The target is the Rho-binding antiterminator from Hymenobacteraceae.

Target sequence: MSKAYKPIDPAFHSELEQLVAKRVGARLQFFTDIHEFITRFGTLKELVTRGEEEYLILSTGEEIRLDRIVRIDDKPAPGYDEEYFKCDIGR

Starting antibody Fv, numbered sequentially along each chain: VH: EVQLVESGGGLVQPGGSLRLSCAASGFTFSTSFMHWVRQAPGKGLEWVASIFVYDNLTSYADSVKGRFTISADTSKNTAYLQMNSLRAEDTAVYYCARSYYDLPTFDFKSQLDYWGQGTLVTVSS VL: DIQMTQSPSSLSASVGDRVTITCRASQSIISNEFAWYQQKPGKAPKLLIYSAKKLQSGVPSRFSGSRSGTDFTLTISSLQPEDFATYYCQQLDHLGRYTFGQGTKVELK

A model of the two together, with the target as the first chain:
């Protein structure tokens, strides 16, 4: 069951707008709607609003809901710093 | 059938430069991912660089960042590795490899399913 | 950087033996972008297992892969003469970088 959309941090949104305006190519990591962790590559083409949800459109045509973005190149989205990835699954 | 053929290896002095080529056939090169992986004599595999040919997007291992440049020429179906400021620790067999990508479905498979034969680079005084 | 610690570094085995090789990731891995490769002397690596447990086309069914948390295992259920080789694990990490284990050499006892 996919989670309801949560608007992202406004500063992060502004960063995305700048990257899209510059047509930045990037490595992106995000979760799918079934919580699968995905790495993709592409140029950040467009931000699109669909109802209450907002999506990043890649040059490849793939659409990524903004609240599922984990990392763009070496910059983690808010809440996904290096400590997030160092979480010990076994504790 | 997918084929990858590396060329351009040889002996070079420290601080020198060399360009490797990887001629590709048997798949859609213009939307593929291409990689360079090296293996020092008697050692394991080390990833060097990758390129998403469609967008010309590159990534590099920290050990080569700033010295090596991966590129692609879709008119020749060829990937390149330009190696500058070479060091003795860059001595290795250099393999090119690919990852599957299908643009219409966004199906990216990160594994390196096809490899070339390798080309030897020796950096020595 | 995520490091892959592969064990053992070498092993000796006989034809027919069950062989198990393990890779441990230094950090939690959210994805299954993980593979196993076989390499014989003087040859390029050959893909065996992808997505942690999926068998590559043309690879014998005696090869299998599994995952438990950060531990990834390659198993050869009944070692054959052509399986004496060096084996490498590999992942695509959360930074989008490819990382290989150090390798495991499987030798005839």
């Amino acid at each position: 069951m996919s989670k309801a959309y949560k608007p992202i941090d406004p500063a992060f949104h502004s960063e995305l707008e700048q990257l899209v305006a510059k047509r930045v190519g990037a490595r992106l990591q995000f979760f799918t709607d079934i919580h699968e962790f995905i790495t993709r590559f592409g140029t950040l083409k467009e931000l699109v609003t669909r109802g209450e949800e907002e999506y990043l459109i890649l040059s490849t045509g793939e659409e990524i809901r903004l609240d599922r973005i984990v990392r763009i190149d070496d910059k983690p989205a808010p809440g996904y710093d290096e400590e997030y990835f160092k979480c010990d699954i076994g504790r | 059938e997918v084929q990858l053929v590396e060329s351009g290896g040889g002996l070079v002095q420290p601080g020198g430069s060399l360009r490797l080529s990887c001629a590709a056939s048997g798949f859609t090169f213009s939307t593929s991912f291409m990689h360079w992986v090296r293996q020092a004599p008697g050692k394991g595999l080390e990833w060097v660089a990758s390129i998403f040919v469609y967008d010309n997007l590159t990534s590099y291992a920290d050990s080569v960042k700033g010295r090596f440049t991966i590129s692609a020429d879709t008119s020749k179906n060829t990937a390149y590795l330009q190696m500058n400021s070479l060091r003795a620790e860059d001595t290795a067999v250099y393999y090119c490899a690919r990852s599957y990508y299908d643009l219409p479905t966004f199906d990216f498979k990160s594994q390196l399913d096809y490899w070339g034969q390798g080309t030897l680079v020796t950096v020595s005084s | 950087d995520i490091q892959m610690t592969q064990s053992p570094s070498s092993l000796s085995a006989s034809v027919g033996d069950r062989v198990t090789i393990t890779c441990r990731a230094s950090q939690s891995i959210i994805s299954n972008e993980f593979a196993w490769y076989q390499q014989k002397p003087g040859k390029a690596p050959k893909l065996l297992i992808y997505s942690a447990k999926k068998l590559q086309s043309g690879v014998p069914s005696r090869f299998s892969g599994s995952r438990s948390g950060t531990d990834f295992t390659l198993t050869i259920s009944s070692l054959q003469p052509e399986d004496f080789a060096t084996y490498y694990c590999q992942q695509l990490d959360h930074l989008g970088r490819y990382t290989f284990g150090q390798g495991t050499k499987v030798e005839l006892k």

All structures and outcomes here are computed, and none has been checked by experiment.

## Variant 1: heavy-chain Phe106

Heavy-chain phenylalanine 106 to alanine removes a CDR-H3 ring that rests on target Thr60, Gly61 and Glu62; the residue's backbone also hydrogen-bonds to Arg40. The replacement is predicted to be very harmful, and the starting design remains the incumbent. No reliable binding arrangement emerges, probably because a methyl group cannot cover the same surface.

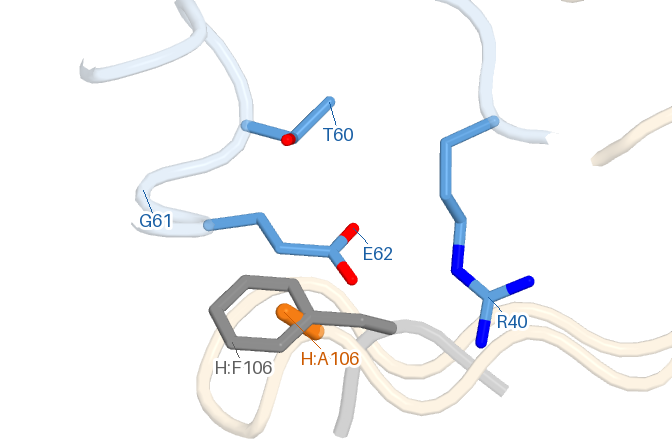
Heavy-chain phenylalanine 106 (gray) to alanine (orange), with target Arg40, Thr60, Gly61 and Glu62 (blue). Each close-up shows one of several predicted models, with close polar atoms joined by dashes; the description keeps to bonds found in a majority of the models.

## Variant 2: light-chain Leu95

Light-chain leucine 95 to serine alters a CDR-L3 residue that packs against target Arg71 and bonds through its backbone to Arg27. This is predicted to be harmless but no gain, so the incumbent stays. Serine only grazes Arg27 and Asp74, while light-chain Asp93 and His94 lose their backbone bonds to target Gln29. His94 shifts from target Phe85 to Arg71, which may compensate.

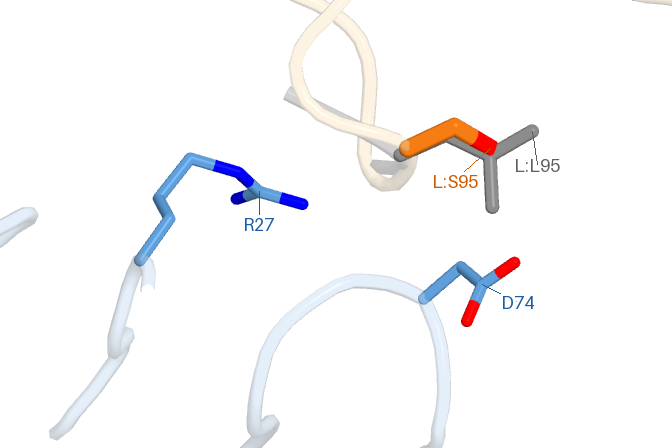
Light-chain leucine 95 to serine near target Arg27 and Asp74, with the old binder overlaid on the new pose.

## Variant 3: heavy-chain Phe52, light-chain Ser31

Heavy-chain phenylalanine 52 to isoleucine accompanies light-chain serine 31 to alanine. The CDR-H2 phenylalanine lies against target Phe41 and Thr60, and the serine against Phe37. The pair is expected to hurt badly and is dropped. With the docking uncertain, this variant alone cannot apportion the loss.

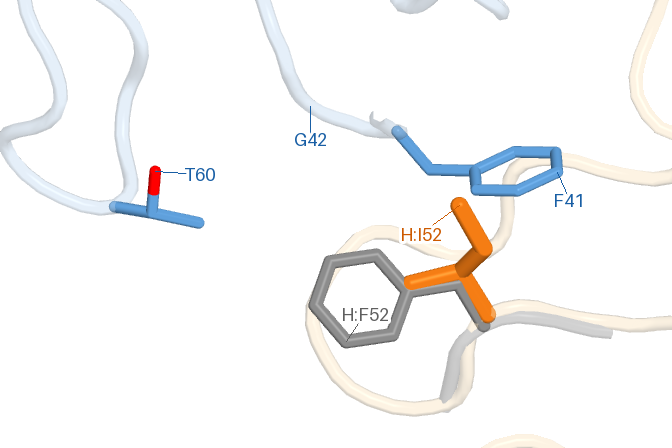
Heavy-chain phenylalanine 52 to isoleucine, overlaid on the earlier pose beside target Phe41, Gly42 and Thr60.

## Variant 4: heavy-chain Phe52

Heavy-chain phenylalanine 52 to isoleucine now appears alone, again removing the ring beside target Phe41 and Thr60. It is predicted to be harmful and is not kept. Placement is again uncertain; a branched side chain may fit Phe41 less well than a flat ring. The smaller loss suggests that the serine replacement adds to the damage in variant 3.

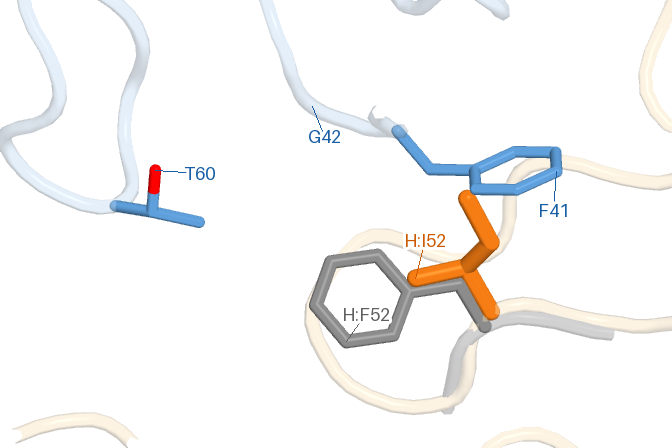
Heavy-chain phenylalanine 52 to isoleucine on the earlier pose, with target Phe41, Gly42 and Thr60.

## Variant 5: heavy-chain Phe33

Heavy-chain phenylalanine 33 to tryptophan enlarges a CDR-H1 ring that also touches target Phe41. The replacement is expected to hurt, leaving the incumbent in place. No dependable complex is modelled, perhaps because the indole crowds the binder residues gathered around Phe41.

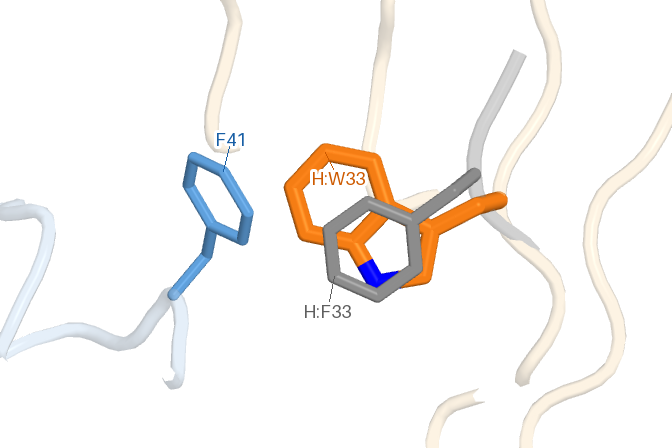
Heavy-chain phenylalanine 33 to tryptophan beside target Phe41.

## Variant 6: heavy-chain Asp55 and Phe108

This variant combines heavy-chain aspartate 55 to glutamate with heavy-chain phenylalanine 108 to proline. The aspartate hydrogen-bonds to target Ser59 and to both side chain and backbone of Thr43; the phenylalanine packs against Phe41. Together they are predicted to be very harmful, and neither is retained. The binding mode is unresolved. Glutamate may overreach its partners, and proline may distort CDR-H3.

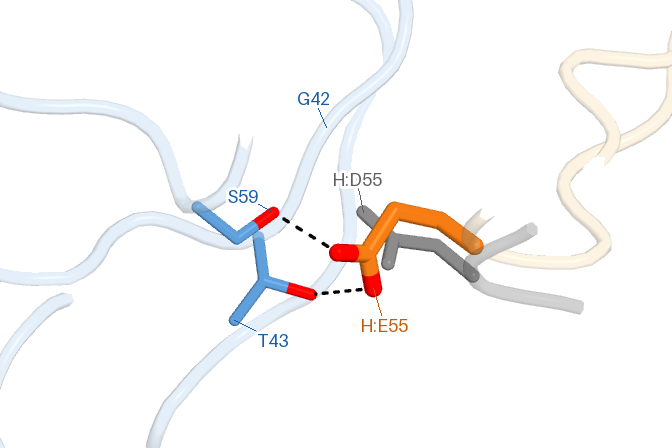
Heavy-chain aspartate 55 to glutamate near target Gly42, Thr43 and Ser59.

## Variant 7: heavy-chain Asp55, light-chain Leu92

Heavy-chain aspartate 55 to glutamate, at the bonds to target Thr43 and Ser59, is paired with light-chain leucine 92 to tryptophan, at a contact with Thr39. This combination is expected to hurt and is set aside. Its new contacts are uncertain. The recurring glutamate is suspect, although the bulky tryptophan could also be responsible.

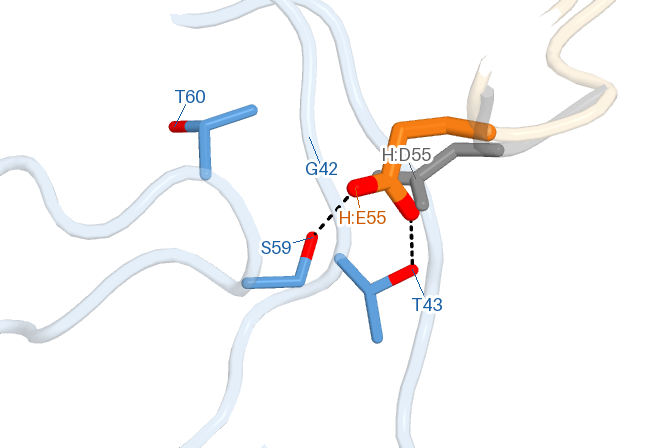
Heavy-chain aspartate 55 to glutamate with target Gly42, Thr43, Ser59 and Thr60.

## Variant 8: heavy-chain Phe52 and Leu57

Heavy-chain phenylalanine 52 to serine and heavy-chain leucine 57 to lysine both make CDR-H2 more polar. The ring touches target Phe41 and Thr60, and the leucine covers Gly25, Phe41 and Gly42. The result is predicted to be severely harmful, so the incumbent stands. No convincing complex forms, plausibly because Phe41 loses nonpolar cover.

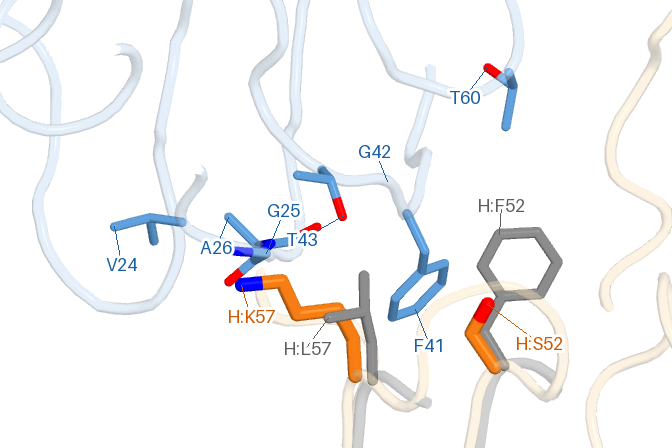
Heavy-chain phenylalanine 52 to serine and leucine 57 to lysine, overlaid on the earlier pose near target Gly25, Phe41, Gly42 and Thr60.

## Variant 9: heavy-chain Leu57

Heavy-chain leucine 57 to glycine deletes the side chain lying across target Gly25, Phe41 and Gly42. This alone is expected to hurt greatly and is discarded. The antibody has no dependable placement. Target glycines leave the strand backbone exposed, and leucine probably fills the shallow space above them.

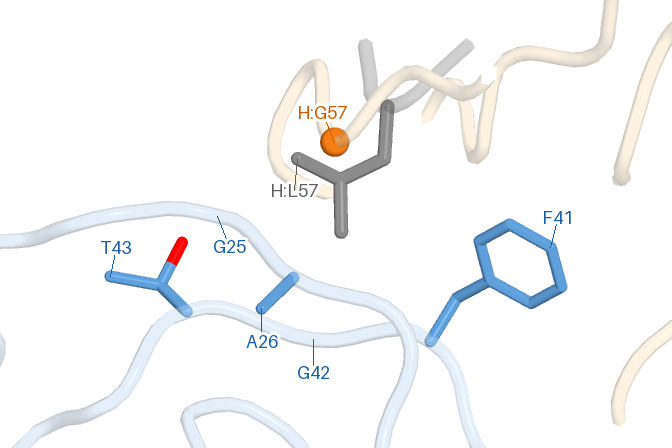
Heavy-chain leucine 57 to glycine with target Gly25, Ala26, Phe41, Gly42 and Thr43.

## Variant 10: heavy-chain Leu103, light-chain Ile30

Heavy-chain leucine 103 to methionine comes with light-chain isoleucine 30 to valine. The leucine touches target Thr60, and the CDR-L1 isoleucine meets Phe31, Phe37 and Phe85. The pair is predicted to be helpful and becomes the incumbent. Methionine stays on Thr60, valine makes no persistent target contact, and heavy-chain Phe106 comes off Thr60. These contacts do not explain the gain.

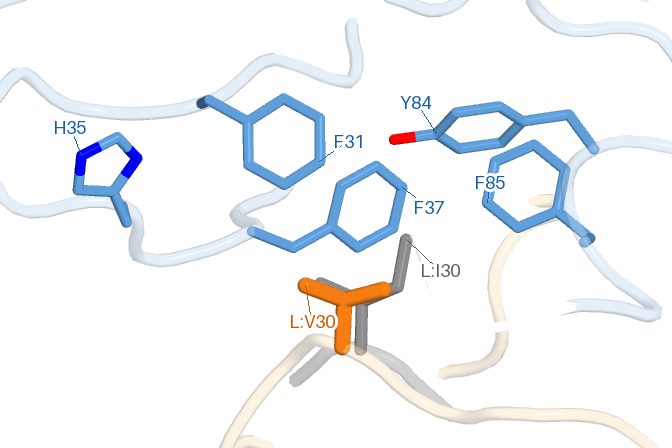
Light-chain isoleucine 30 to valine near target Phe31, Phe37 and Phe85.

## Variant 11: light-chain Ser28 and Ile29

Light-chain serine 28 to tyrosine joins light-chain isoleucine 29 to proline. In the incumbent, the serine forms a backbone-to-backbone hydrogen bond with target Phe85, and the isoleucine has no lasting contact. The combination is expected to help, and both replacements carry forward. Tyrosine reaches target Ile89, while proline packs against Phe37 and Phe85. Renewed cover of these aromatics and a stiffer loop may both contribute.

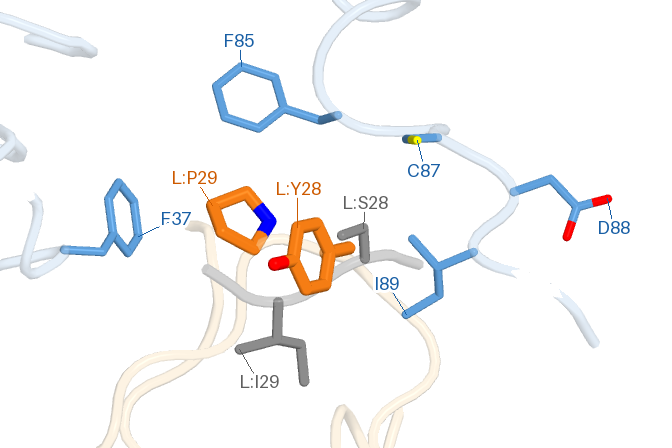
Light-chain serine 28 to tyrosine and isoleucine 29 to proline with target Phe37, Phe85 and Ile89.

## Variant 12: heavy-chain Leu57 and Met103

Heavy-chain leucine 57 to glycine is combined with heavy-chain methionine 103 to valine. The leucine now spans target Gly25, Ala26, Phe41 and Gly42, and the methionine touches Thr60. Predicted to be very harmful, the variant is dropped. Its docking is unclear. Glycine suffices for a large loss in variant 9, so little is learned about valine.

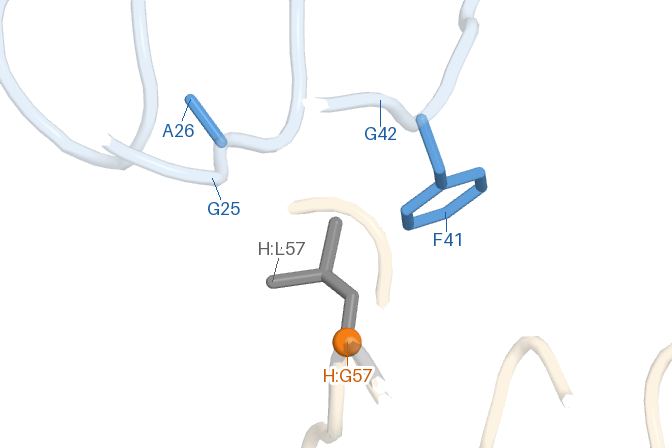
Heavy-chain leucine 57 to glycine, overlaid on the earlier pose with target Gly25, Ala26, Phe41 and Gly42.

## Variant 13: heavy-chain Phe106, light-chain Leu95

Heavy-chain phenylalanine 106 to tryptophan accompanies light-chain leucine 95 to histidine. The old side chains rest on target Gly61 and Glu62, and on Arg71, respectively; their backbones bond to Arg40 and Arg27. The pair is expected to hurt badly, and the incumbent holds.

Tryptophan packs along target Thr60 to Glu62 and bonds to the Thr60 backbone, but loses the Arg40 bond. Histidine keeps the Arg27 bond and trades Arg71 packing for a bond to Asp74. Light-chain His94 gains contacts with target Phe37, Arg71 and Phe85. The contacts offer no clear reason for so large a loss.

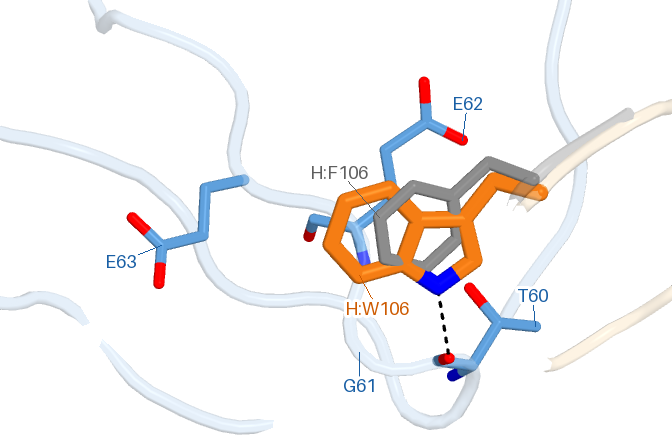
Heavy-chain phenylalanine 106 to tryptophan beside target Thr60, Gly61, Glu62 and Glu63.

## Variant 14: heavy-chain Leu57, light-chain Gly96

Heavy-chain leucine 57 to phenylalanine and light-chain glycine 96 to arginine both add bulk. The leucine covers target Gly25, Ala26, Phe41 and Gly42; the glycine skims Arg27, Gln29, Thr39 and Phe41. The outcome is predicted to be very harmful, and neither is kept. No trustworthy placement emerges. Either side chain may be too large, and the new arginine could repel target Arg27.

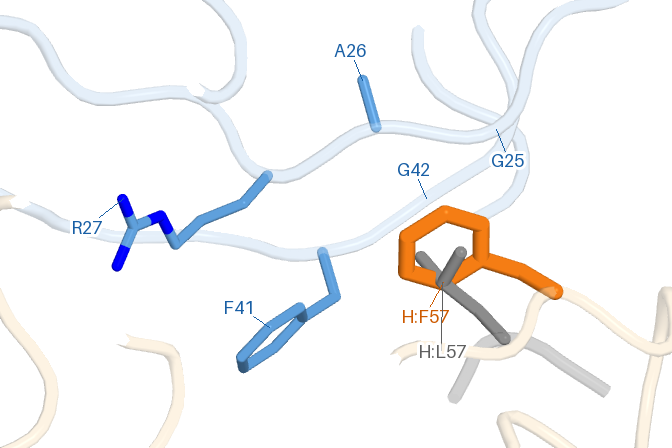
Heavy-chain leucine 57 to phenylalanine with target Gly25, Ala26, Arg27, Phe41 and Gly42.

## Variant 15: heavy-chain Gln111

Heavy-chain glutamine 111 to alanine shortens a CDR-H3 residue with no regular target contact. This replacement is predicted to be helpful and enters the incumbent. Alanine also stays clear of the target, and heavy-chain Tyr101 stops packing against target Thr60. The contacts leave the gain unexplained, though loop shape could be involved.

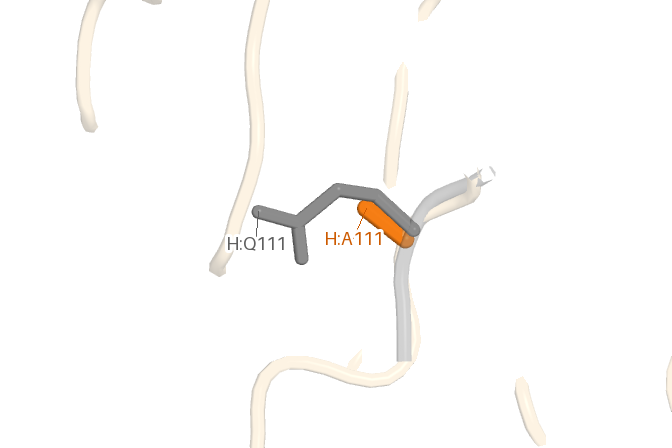
Heavy-chain glutamine 111 to alanine, with no target residue near enough to draw.

## Variant 16: heavy-chain Phe108, light-chain Glu33

Heavy-chain phenylalanine 108 to proline is paired with light-chain glutamate 33 to phenylalanine. The old ring now lies against target Arg40, while the glutamate has no sustained contact. These are expected to hurt considerably, so the incumbent remains. The arrangement is uncertain. As in variant 6, proline may disrupt CDR-H3, but it is never isolated.

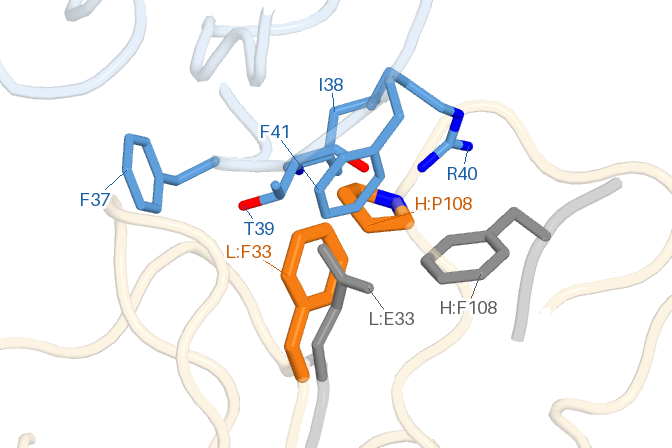
Heavy-chain phenylalanine 108 to proline and light-chain glutamate 33 to phenylalanine, overlaid on the earlier pose near target Phe37, Thr39, Arg40 and Phe41.

## Variant 17: heavy-chain Phe106, light-chain Tyr28

Heavy-chain phenylalanine 106 to tyrosine comes with the reversion of light-chain tyrosine 28 to serine. The phenylalanine packs against target Gly61 and Glu62, and Tyr28 now only brushes Phe85. The pair is predicted to be very harmful and is not adopted. Tyr106 retains the packing, bonds to the Gly61 backbone and uses its own backbone to reach Arg40; serine regains its Phe85 backbone bond. The added bonds do not account for the loss, and either replacement could cause it.

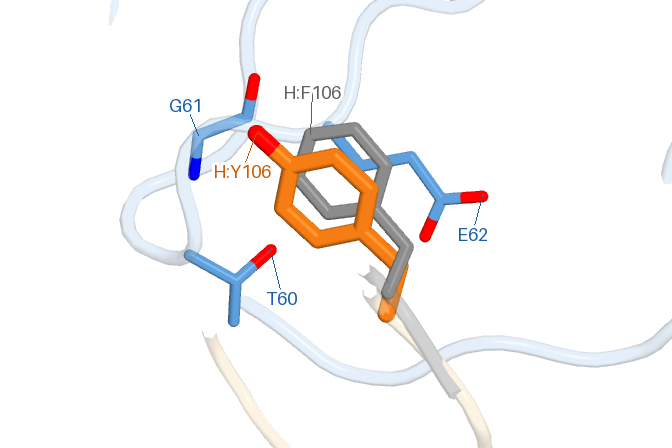
Heavy-chain phenylalanine 106 to tyrosine beside target Thr60, Gly61 and Glu62.

## What the predictions favor

The best design is variant 15, with a confidently modelled interface and a large predicted improvement over the start. It carries heavy-chain Met103 and Ala111 and light-chain Tyr28, Pro29 and Val30.

Final sequence: VH: EVQLVESGGGLVQPGGSLRLSCAASGFTFSTSFMHWVRQAPGKGLEWVASIFVYDNLTSYADSVKGRFTISADTSKNTAYLQMNSLRAEDTAVYYCARSYYDMPTFDFKSALDYWGQGTLVTVSS VL: DIQMTQSPSSLSASVGDRVTITCRASQYPVSNEFAWYQQKPGKAPKLLIYSAKKLQSGVPSRFSGSRSGTDFTLTISSLQPEDFATYYCQQLDHLGRYTFGQGTKVELK

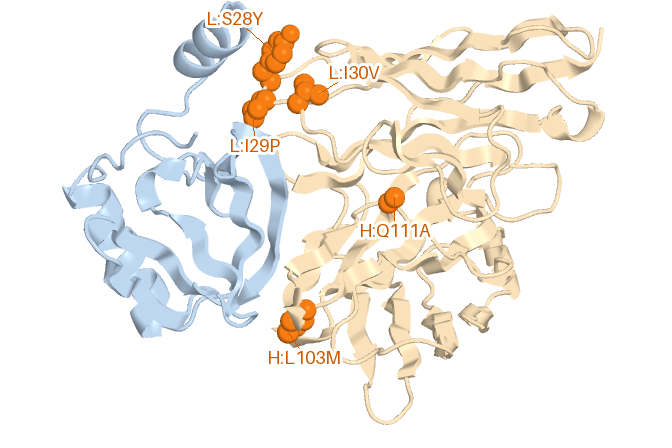
The final complex, with the target pale blue, the binder pale orange and side chains differing from the start as orange spheres.

The predictions favor closely fitted nonpolar cover for target Phe41, supplied by heavy-chain Phe33, Phe52 and Leu57. Beside this cluster, the short heavy-chain Asp55 bonds to target Thr43 and Ser59. Heavy-chain Met103 covers target Thr60, while the rings of Phe106 and Phe108 lie on target Gly61 and Glu62, and on Arg40, respectively.

On the light chain, the predictions favor compact Pro29 against target Phe37 and Phe85, alongside Tyr28, with Ser31 also touching Phe37. CDR-L3 meets target Arg27 and Gln29 through its backbone, and its position 95 tolerates serine.

The clearest replacements to avoid are tryptophan at heavy-chain 33, isoleucine at 52, glycine at 57 and alanine at 106. Glutamate at 55, proline at 108 and larger rings at 57 or 106 are disfavored with less certainty, since they appear only in combinations. Added hydrogen bonds alone do not ensure a better predicted design.